A binder that settles on a protein's exposed strands and loops has a chemical trade to make. It must cover greasy side chains, which are better off out of water, without stranding the polar groups beside them. The target here was a fructokinase from Bermanella, possibly just one domain of it, and the site mixed methionines, leucines and aromatic rings with polar and positively charged residues.

Target sequence: MQEQANYNEKRQFVRKTLYTQVTLFEQNSMTCLGLMADYSEGGLMLSSYQPLEIEKEYDVLMMDLPNNIGRKRIGHIKIKSVWCKQISNTQYGVGFMLISSDKSAQSMFASYDAEYYALLKKHPNESTDKFT

The design began as an 86-residue minibinder: GKVKLIVKLEDGREITLELSEEYIKEFKAYIERVKKSAKKSKEFKENYLELMSFLAQFISESVNDKISQKEFRKIILDIIEFVEKQ

Co-folded model of the target and the binder:
């Protein structure tokens, strides 16, 4: 729905760190785009050794490893690059708007949410400043 | 314990990777699953992505140099070739 995409572009979403490493691949070429650094309901950021074009849509496979539950989880997402900048001596950060996700990807994001909030309960000092 | 693999980049830089016997065993297992998979099958694609994910994570933890996508692929190929000889 066009209305939902506009909604996501206008809202500030909480950025959540990952406690599982997630690798992103371009679906058609199987090229590794990078590692997911954080995510939200409306987007994600990846860390890559090289810059990526902005304003480009990607059909992407996301995979997490290792995982004792749901090994070989592969989710499909469609994303659009919004910004790209150098974030360290060796890495570029690339921000994406999330256009769509399949049921596997939604399940994967739900599990990352569960890990994130479970760890916040164990380490409450880390909850107060991670979103700005 | 550990063995070293030296990867020479196109600009003359050398990347030294240290591989434990445990890492070599895991790389071999991932490689074998890909080799056993029927080409162009769903299983092959899934096993290939799993191997590439493991390699990408290892490289991210081991390589502190700025590298191009071409160099990233070279490092992957050199690791696979090296591991298969072990």
């Amino acid at each position: 729905m066009q209305e939902q995409a506009n909604y996501n572009e206008k809202r500030q979403f909480v950025r959540k760190t990952l406690y599982t490493q997630v690798t992103l691949f371009e679906q058609n070429s199987m090229t590794c785009l990078g590692l997911m650094a954080d995510y939200s309901e409306g987007g994600l950021m990846l860390s890559s050794y090289q810059p990526l074009e902005i304003e480009k849509e990607y059909d992407v496979l996301m995979m997490d490893l290792p995982n004792n539950i749901g090994r070989k989880r592969i989710g499909h997402i469609k994303i659009k690059s919004v910004w790209c900048k150098q974030i360290s001596n060796t890495q570029y950060g690339v921000g994406f708007m999330l256009i769509s996700s399949d049921k596997s990807a939604q399940s994967m994001f739900a599990s990352y949410d569960a890990e994130y909030y479970a760890l916040l309960k164990k380490h409450p000092n880390e909850s107060t400043d991670k979103f700005t | 314990g550990k063995v070293k693999l030296i990867v020479k980049l196109e600009d003359g830089r050398e990347i030294t990777l240290e591989l434990s016997e445990e890492y070599i065993k895991e790389f071999k297992a991932y490689i074998e699953r890909v080799k056993k998979s029927a080409k162009k099958s769903k299983e092959f694609k899934e096993n290939y992505l799993e191997l590439m994910s493991f390699l990408a994570q290892f490289i991210s933890e081991s390589v502190n140099d700025k590298i191009s996508q071409k160099e990233f692929r070279k490092i992957i190929l050199d690791i696979i070739e090296f591991v298969e000889k072990q």

Plausible as they may seem, all structures and binding effects described here were computed, and none was measured. Each variant was built on the running best and compared with it. The starting design, which held that role first, had no reliably predicted placement on the target.

The first swap, S53Q, lengthened a small polar side chain on the binder's second helix, where the serine had no known partner. The variant underperformed in silico. Its placement was just as uncertain, so no contact could account for the drop.

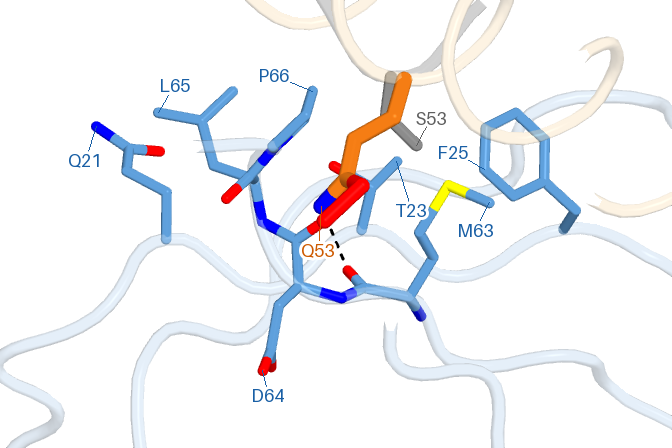
S53Q near target T23, F25, M63 and L65, with the old side chain gray, the new one orange and target residues blue, as in all the close-ups. These views use one predicted model apiece and draw its polar contacts as dashes; the text goes by what most predictions agree on, which may be fewer bonds.

K66V replaced a flexible, charged lysine in a binder loop, likewise without known contacts, with a short branched hydrocarbon. It came out behind in the prediction and remained unplaced. Valine may have suited the loop less well, but there was no interface to check that against.

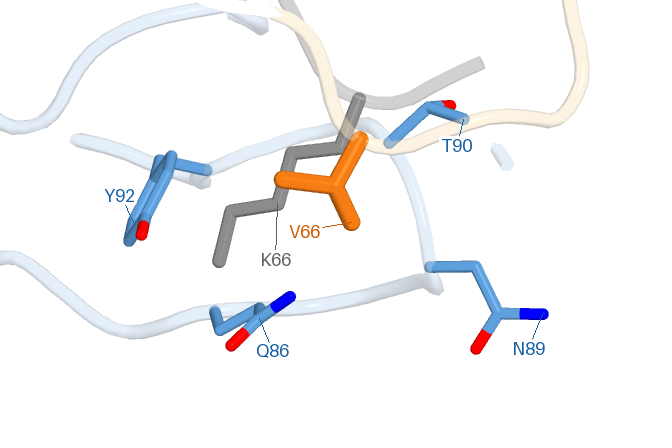
K66V with target Q86, N89, T90 and Y92.

S53T+Q57E added a methyl branch and a negative charge a turn apart on the second helix, again at residues with no assignable partners. The result was a poorer predicted binder. No dependable binding mode emerged, and the effects of the two swaps could not be separated.

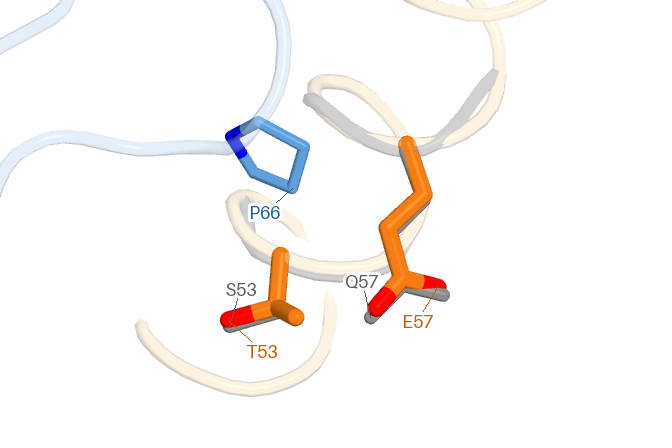
S53T+Q57E near target P66, with the old binder superposed on the new pose.

F72L exchanged an aromatic ring on the third helix, whose contacts were also unknown, for a smaller aliphatic side chain. The predicted gain was large, and this variant became the running best. The binder now had a well-defined position, with its second helix against the target's hydrophobic residues and the following loop beside target Y49. Yet L72 itself made no consistent contact with the target. Its benefit was probably indirect, perhaps through a change in how the binder's helices packed together.

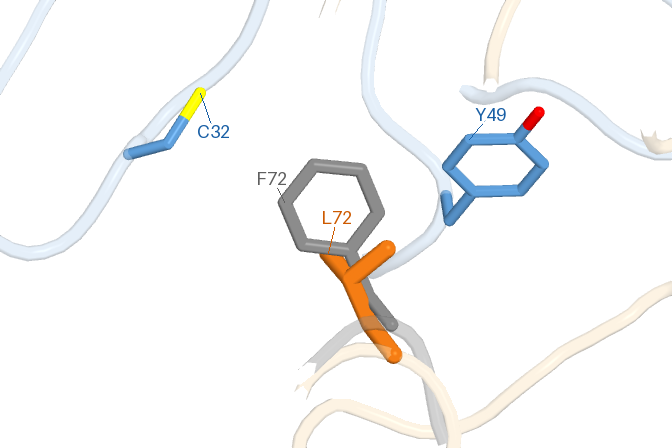
F72L with target C32 and Y49.

E46K+Y48S altered two residues on the second helix. Binder E46 had rested against target K72 and I74, and Y48 against target M30. The pair was predicted to weaken binding greatly, and the complex no longer had a clear arrangement. Putting a lysine beside a target lysine could have caused repulsion, while serine was too small to cover the methionine as a ring did. Either or both could have been responsible.

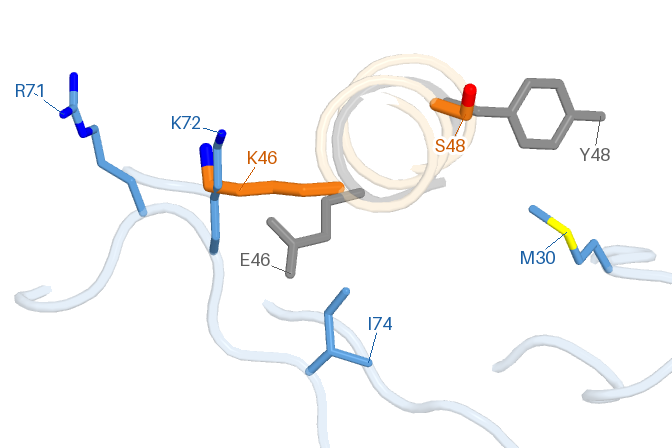
E46K+Y48S overlaid on the earlier pose, with target M30, R71, K72 and I74.

In F27A+Q69R, the phenylalanine on the first helix had made no lasting target contact, and the glutamine on the third had only grazed target T31 and Q50. This variant came out far behind in the prediction, with no trustworthy placement. Removing the ring may have hollowed out the binder's own core, or the long, charged arginine may have fitted badly at the rim.

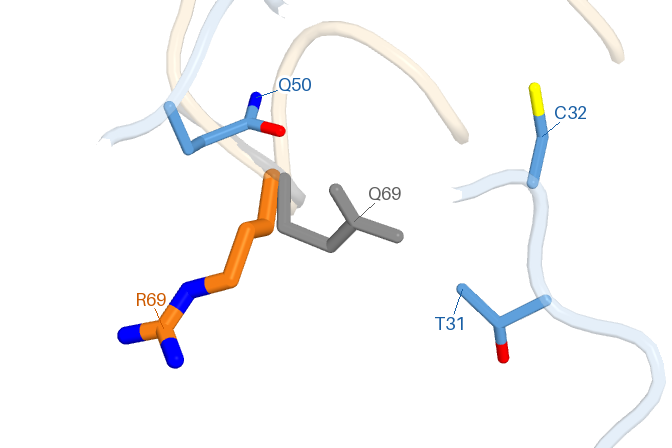
Q69R overlaid on the earlier pose, with target T31, C32 and Q50.

V63I added a single carbon in the loop after the second helix. The valine had leaned on target Y49 and hydrogen-bonded to it through its own backbone. The predicted loss was large, and the model could no longer place the binder with confidence. Isoleucine has the same backbone groups, so the likely trouble was bulk. A backbone hydrogen bond needs a close approach, which even a slightly larger side chain can obstruct.

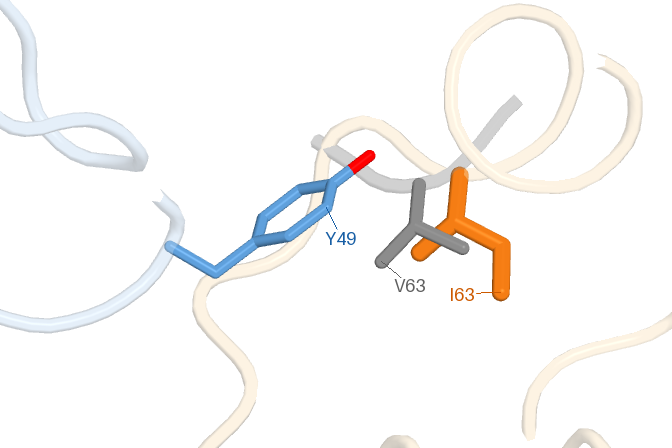
V63I beside target Y49.

L49F+E50Y put aromatic rings at neighboring positions on the second helix. Binder L49 had nestled among target F25, M30 and M63, while E50 lay against M63. The variant was a much poorer predicted binder and had no settled position. Rigid rings may have overfilled a patch that leucine already fitted. The tyrosine also removed a negative charge near the target's basic R71 and K72, so the cause remained ambiguous.

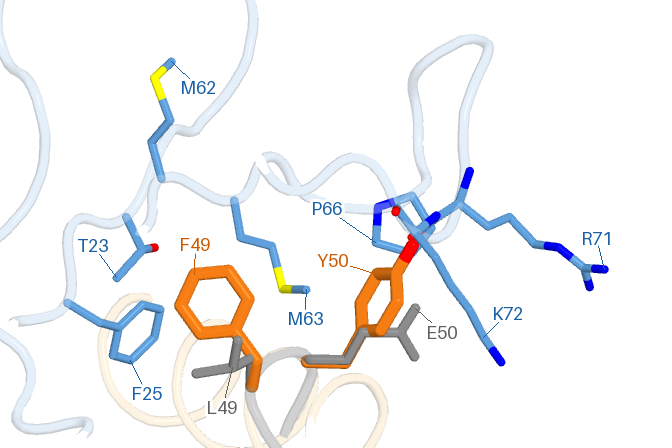
L49F+E50Y overlaid on the earlier pose, with target F25, M63, R71 and K72.

E50D+S68N shortened the glutamate that touched target M63 and enlarged a loop serine that had brushed target Q50. It underperformed badly in silico, leaving the binding mode unresolved. Aspartate keeps the charge but has less reach and favors helices less than glutamate does. That could have mattered, though so could the asparagine.

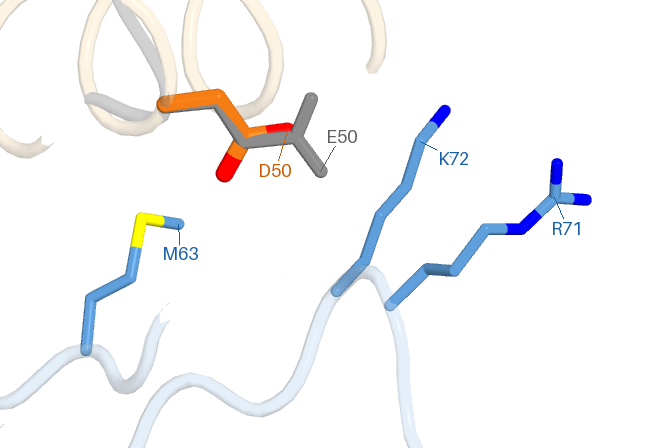
E50D from E50D+S68N, overlaid on the earlier pose with target M63, R71 and K72.

E50D+Q57L combined the same shortening with a hydrophobic replacement for the glutamine that lay against target Q21. A large predicted loss followed, again without a reliable complex. Every variant that changed E50 had fared badly, which suggested that its length and charge were both useful. It was never changed alone, however, and here leucine may also have been a poor neighbor for the target's polar amide.

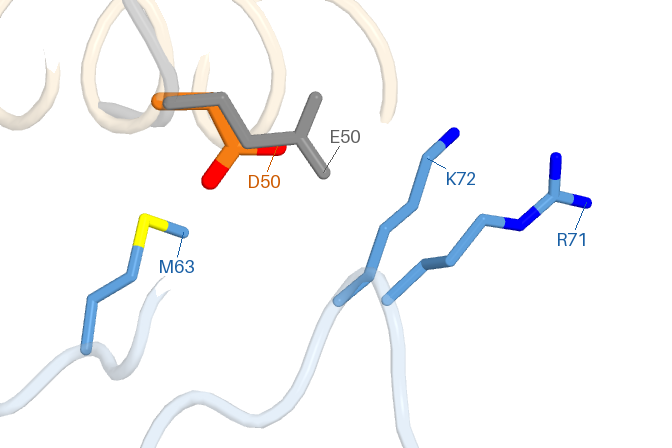
E50D from E50D+Q57L, overlaid on the earlier pose with target M63, R71 and K72.

D65G removed the side chain of a loop aspartate that had only lightly touched target Y49 and T90. The variant fell far behind in the prediction and lost its defined placement. Such faint contacts hardly explained this. Glycine gives a backbone extra freedom, so it may have loosened the loop that held binder V63 against the target.

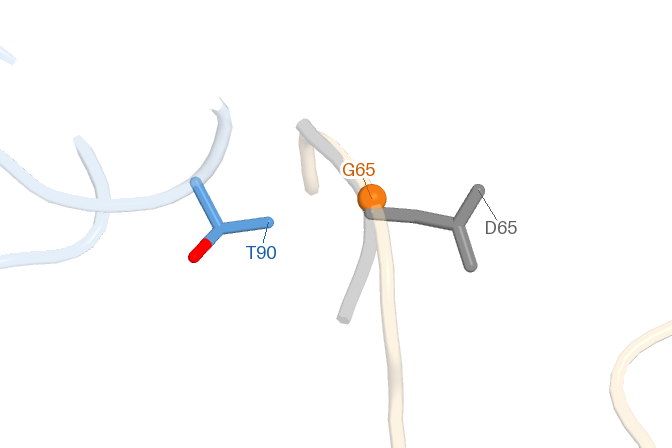
D65G near target T90.

S60F+E61A changed the far end of the second helix. The serine had just reached target L35 and Y49, and the glutamate had no regular target partner. This variant outperformed the running best in silico and replaced it. F60 spread across target G34, L35, S47, S48, Y49 and Q91, and binder S53 gained a contact with target M63, while A61 stayed clear of the target. The ring probably covered surface that serine had left open, although the alanine, which favors helices, may also have contributed.

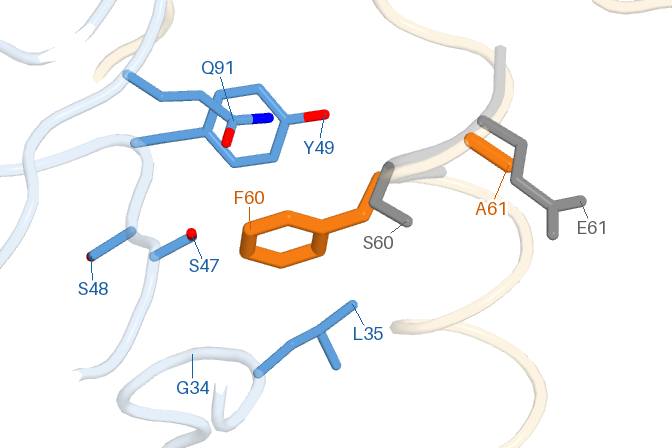
S60F+E61A with target G34, L35, S47, S48, Y49 and Q91.

S53Q was then tried on this new background, where the serine sat against target M63 and L65. It was predicted to weaken binding sharply. The glutamine kept those partners, reached target T23 and F25, and hydrogen-bonded to the backbone of M63, while binder F60 lost touch with target S47. More contacts therefore did not mean a better design, and the contacts alone did not explain the loss. One possibility, consistent with both earlier variants that enlarged this residue, was that only a small side chain let the helix sit close.

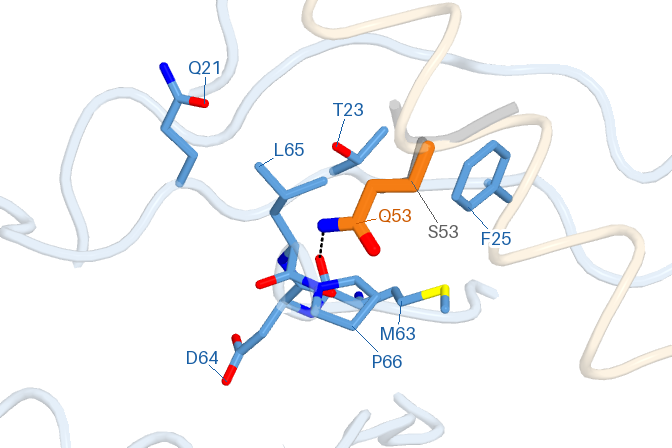
S53Q with target Q21, T23, F25, M63 and L65.

F60P+S68T replaced the ring lying across target L35, Y49 and their neighbors, along with the serine at the edge of target Q50. The predicted loss was severe, and no credible placement remained. Proline was the natural suspect, since it removes the aromatic surface and lacks the backbone NH that a helix uses for hydrogen bonding. A contribution from the threonine could not be excluded.

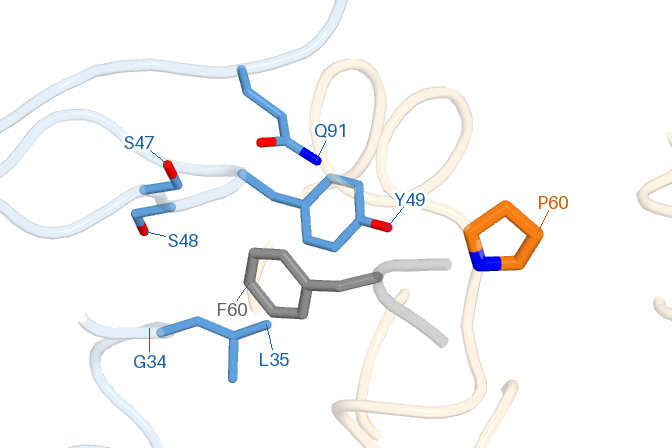
F60P overlaid on the earlier pose, with target G34, L35, Y49 and Q91.

D65A returned to the aspartate that skimmed target Y49 and T90, this time leaving a methyl group. Predicted binding was essentially unchanged, and the running best kept its aspartate. Alanine made the same light contacts, so the negative charge appeared dispensable. This supported the idea that glycine had harmed the loop through flexibility, although the two swaps were made on different backgrounds.

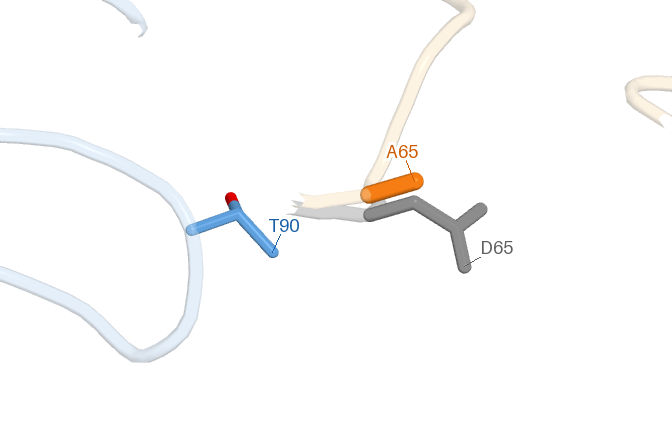
D65A near target T90.

E26K+F60Y reversed a charge on the first helix, where the glutamate had no persistent target contact, and added a hydroxyl to the ring covering the patch around target L35 and Y49. The variant came out ahead in the prediction and became the running best. Y60 kept target L35, S48, Y49 and Q91 but no longer lay against G34 or S47, and K26 just touched target I69. Elsewhere, binder Y30 settled onto I69 and E50 hydrogen-bonded to the backbone of target G70, while binder R33 came close to the like-charged target K72. A closer fit to that target loop may have outweighed the repulsion, but neither swap could be credited alone.

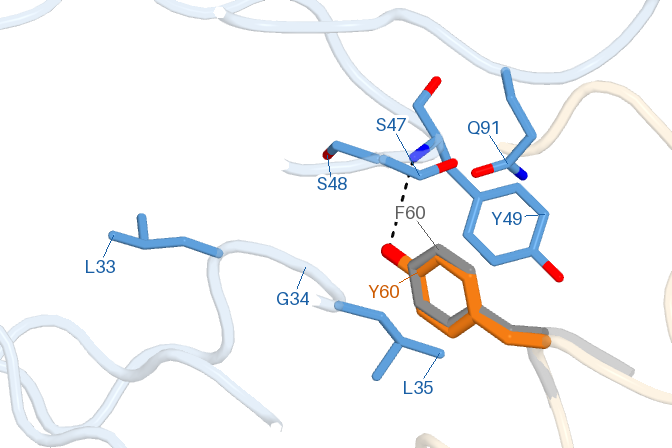
E26K+F60Y at position 60, with target L35, S48, Y49 and Q91.

That variant was the best overall. It differed from the start by E26K+S60Y+E61A+F72L and was a far better predicted binder, with a confidently modelled interface.

Its sequence was: GKVKLIVKLEDGREITLELSEEYIKKFKAYIERVKKSAKKSKEFKENYLELMSFLAQFIYASVNDKISQKELRKIILDIIEFVEKQ

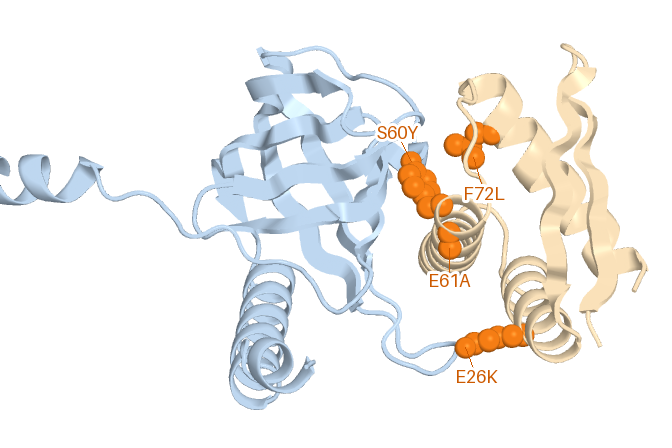
The final complex, with the target pale blue, the binder pale orange and the side chains that differ from the start as orange spheres.

For this target, the predictions favored a helix that laid hydrophobic side chains, binder Y48, L49, M52 and F54, over the patch formed by target F25, M30, M63 and L65. Among them, position 53 did best as a small serine, which in the final model hydrogen-bonded to target T23. Position 60 suited an aromatic ring against target L35 and Y49. Binder I59, V63 and I67 also gathered around that tyrosine, the first two adding backbone hydrogen bonds, and valine was preferred to isoleucine at 63. Glutamates at 46 and 50 seemed suited to the edge near target K72, while Y30 covered target I69, and N64 and K66 met target T90. Away from the interface, leucine was strongly favored over phenylalanine at 72.

The predictions argued against extra bulk at 53 or 63 and against glycine at 65. Less certainly, because the swaps came in pairs, they also discouraged proline at 60, a positive charge at 46, a shortened acid at 50, rings at 49 and 50, and the removal of the rings at 27 or 48.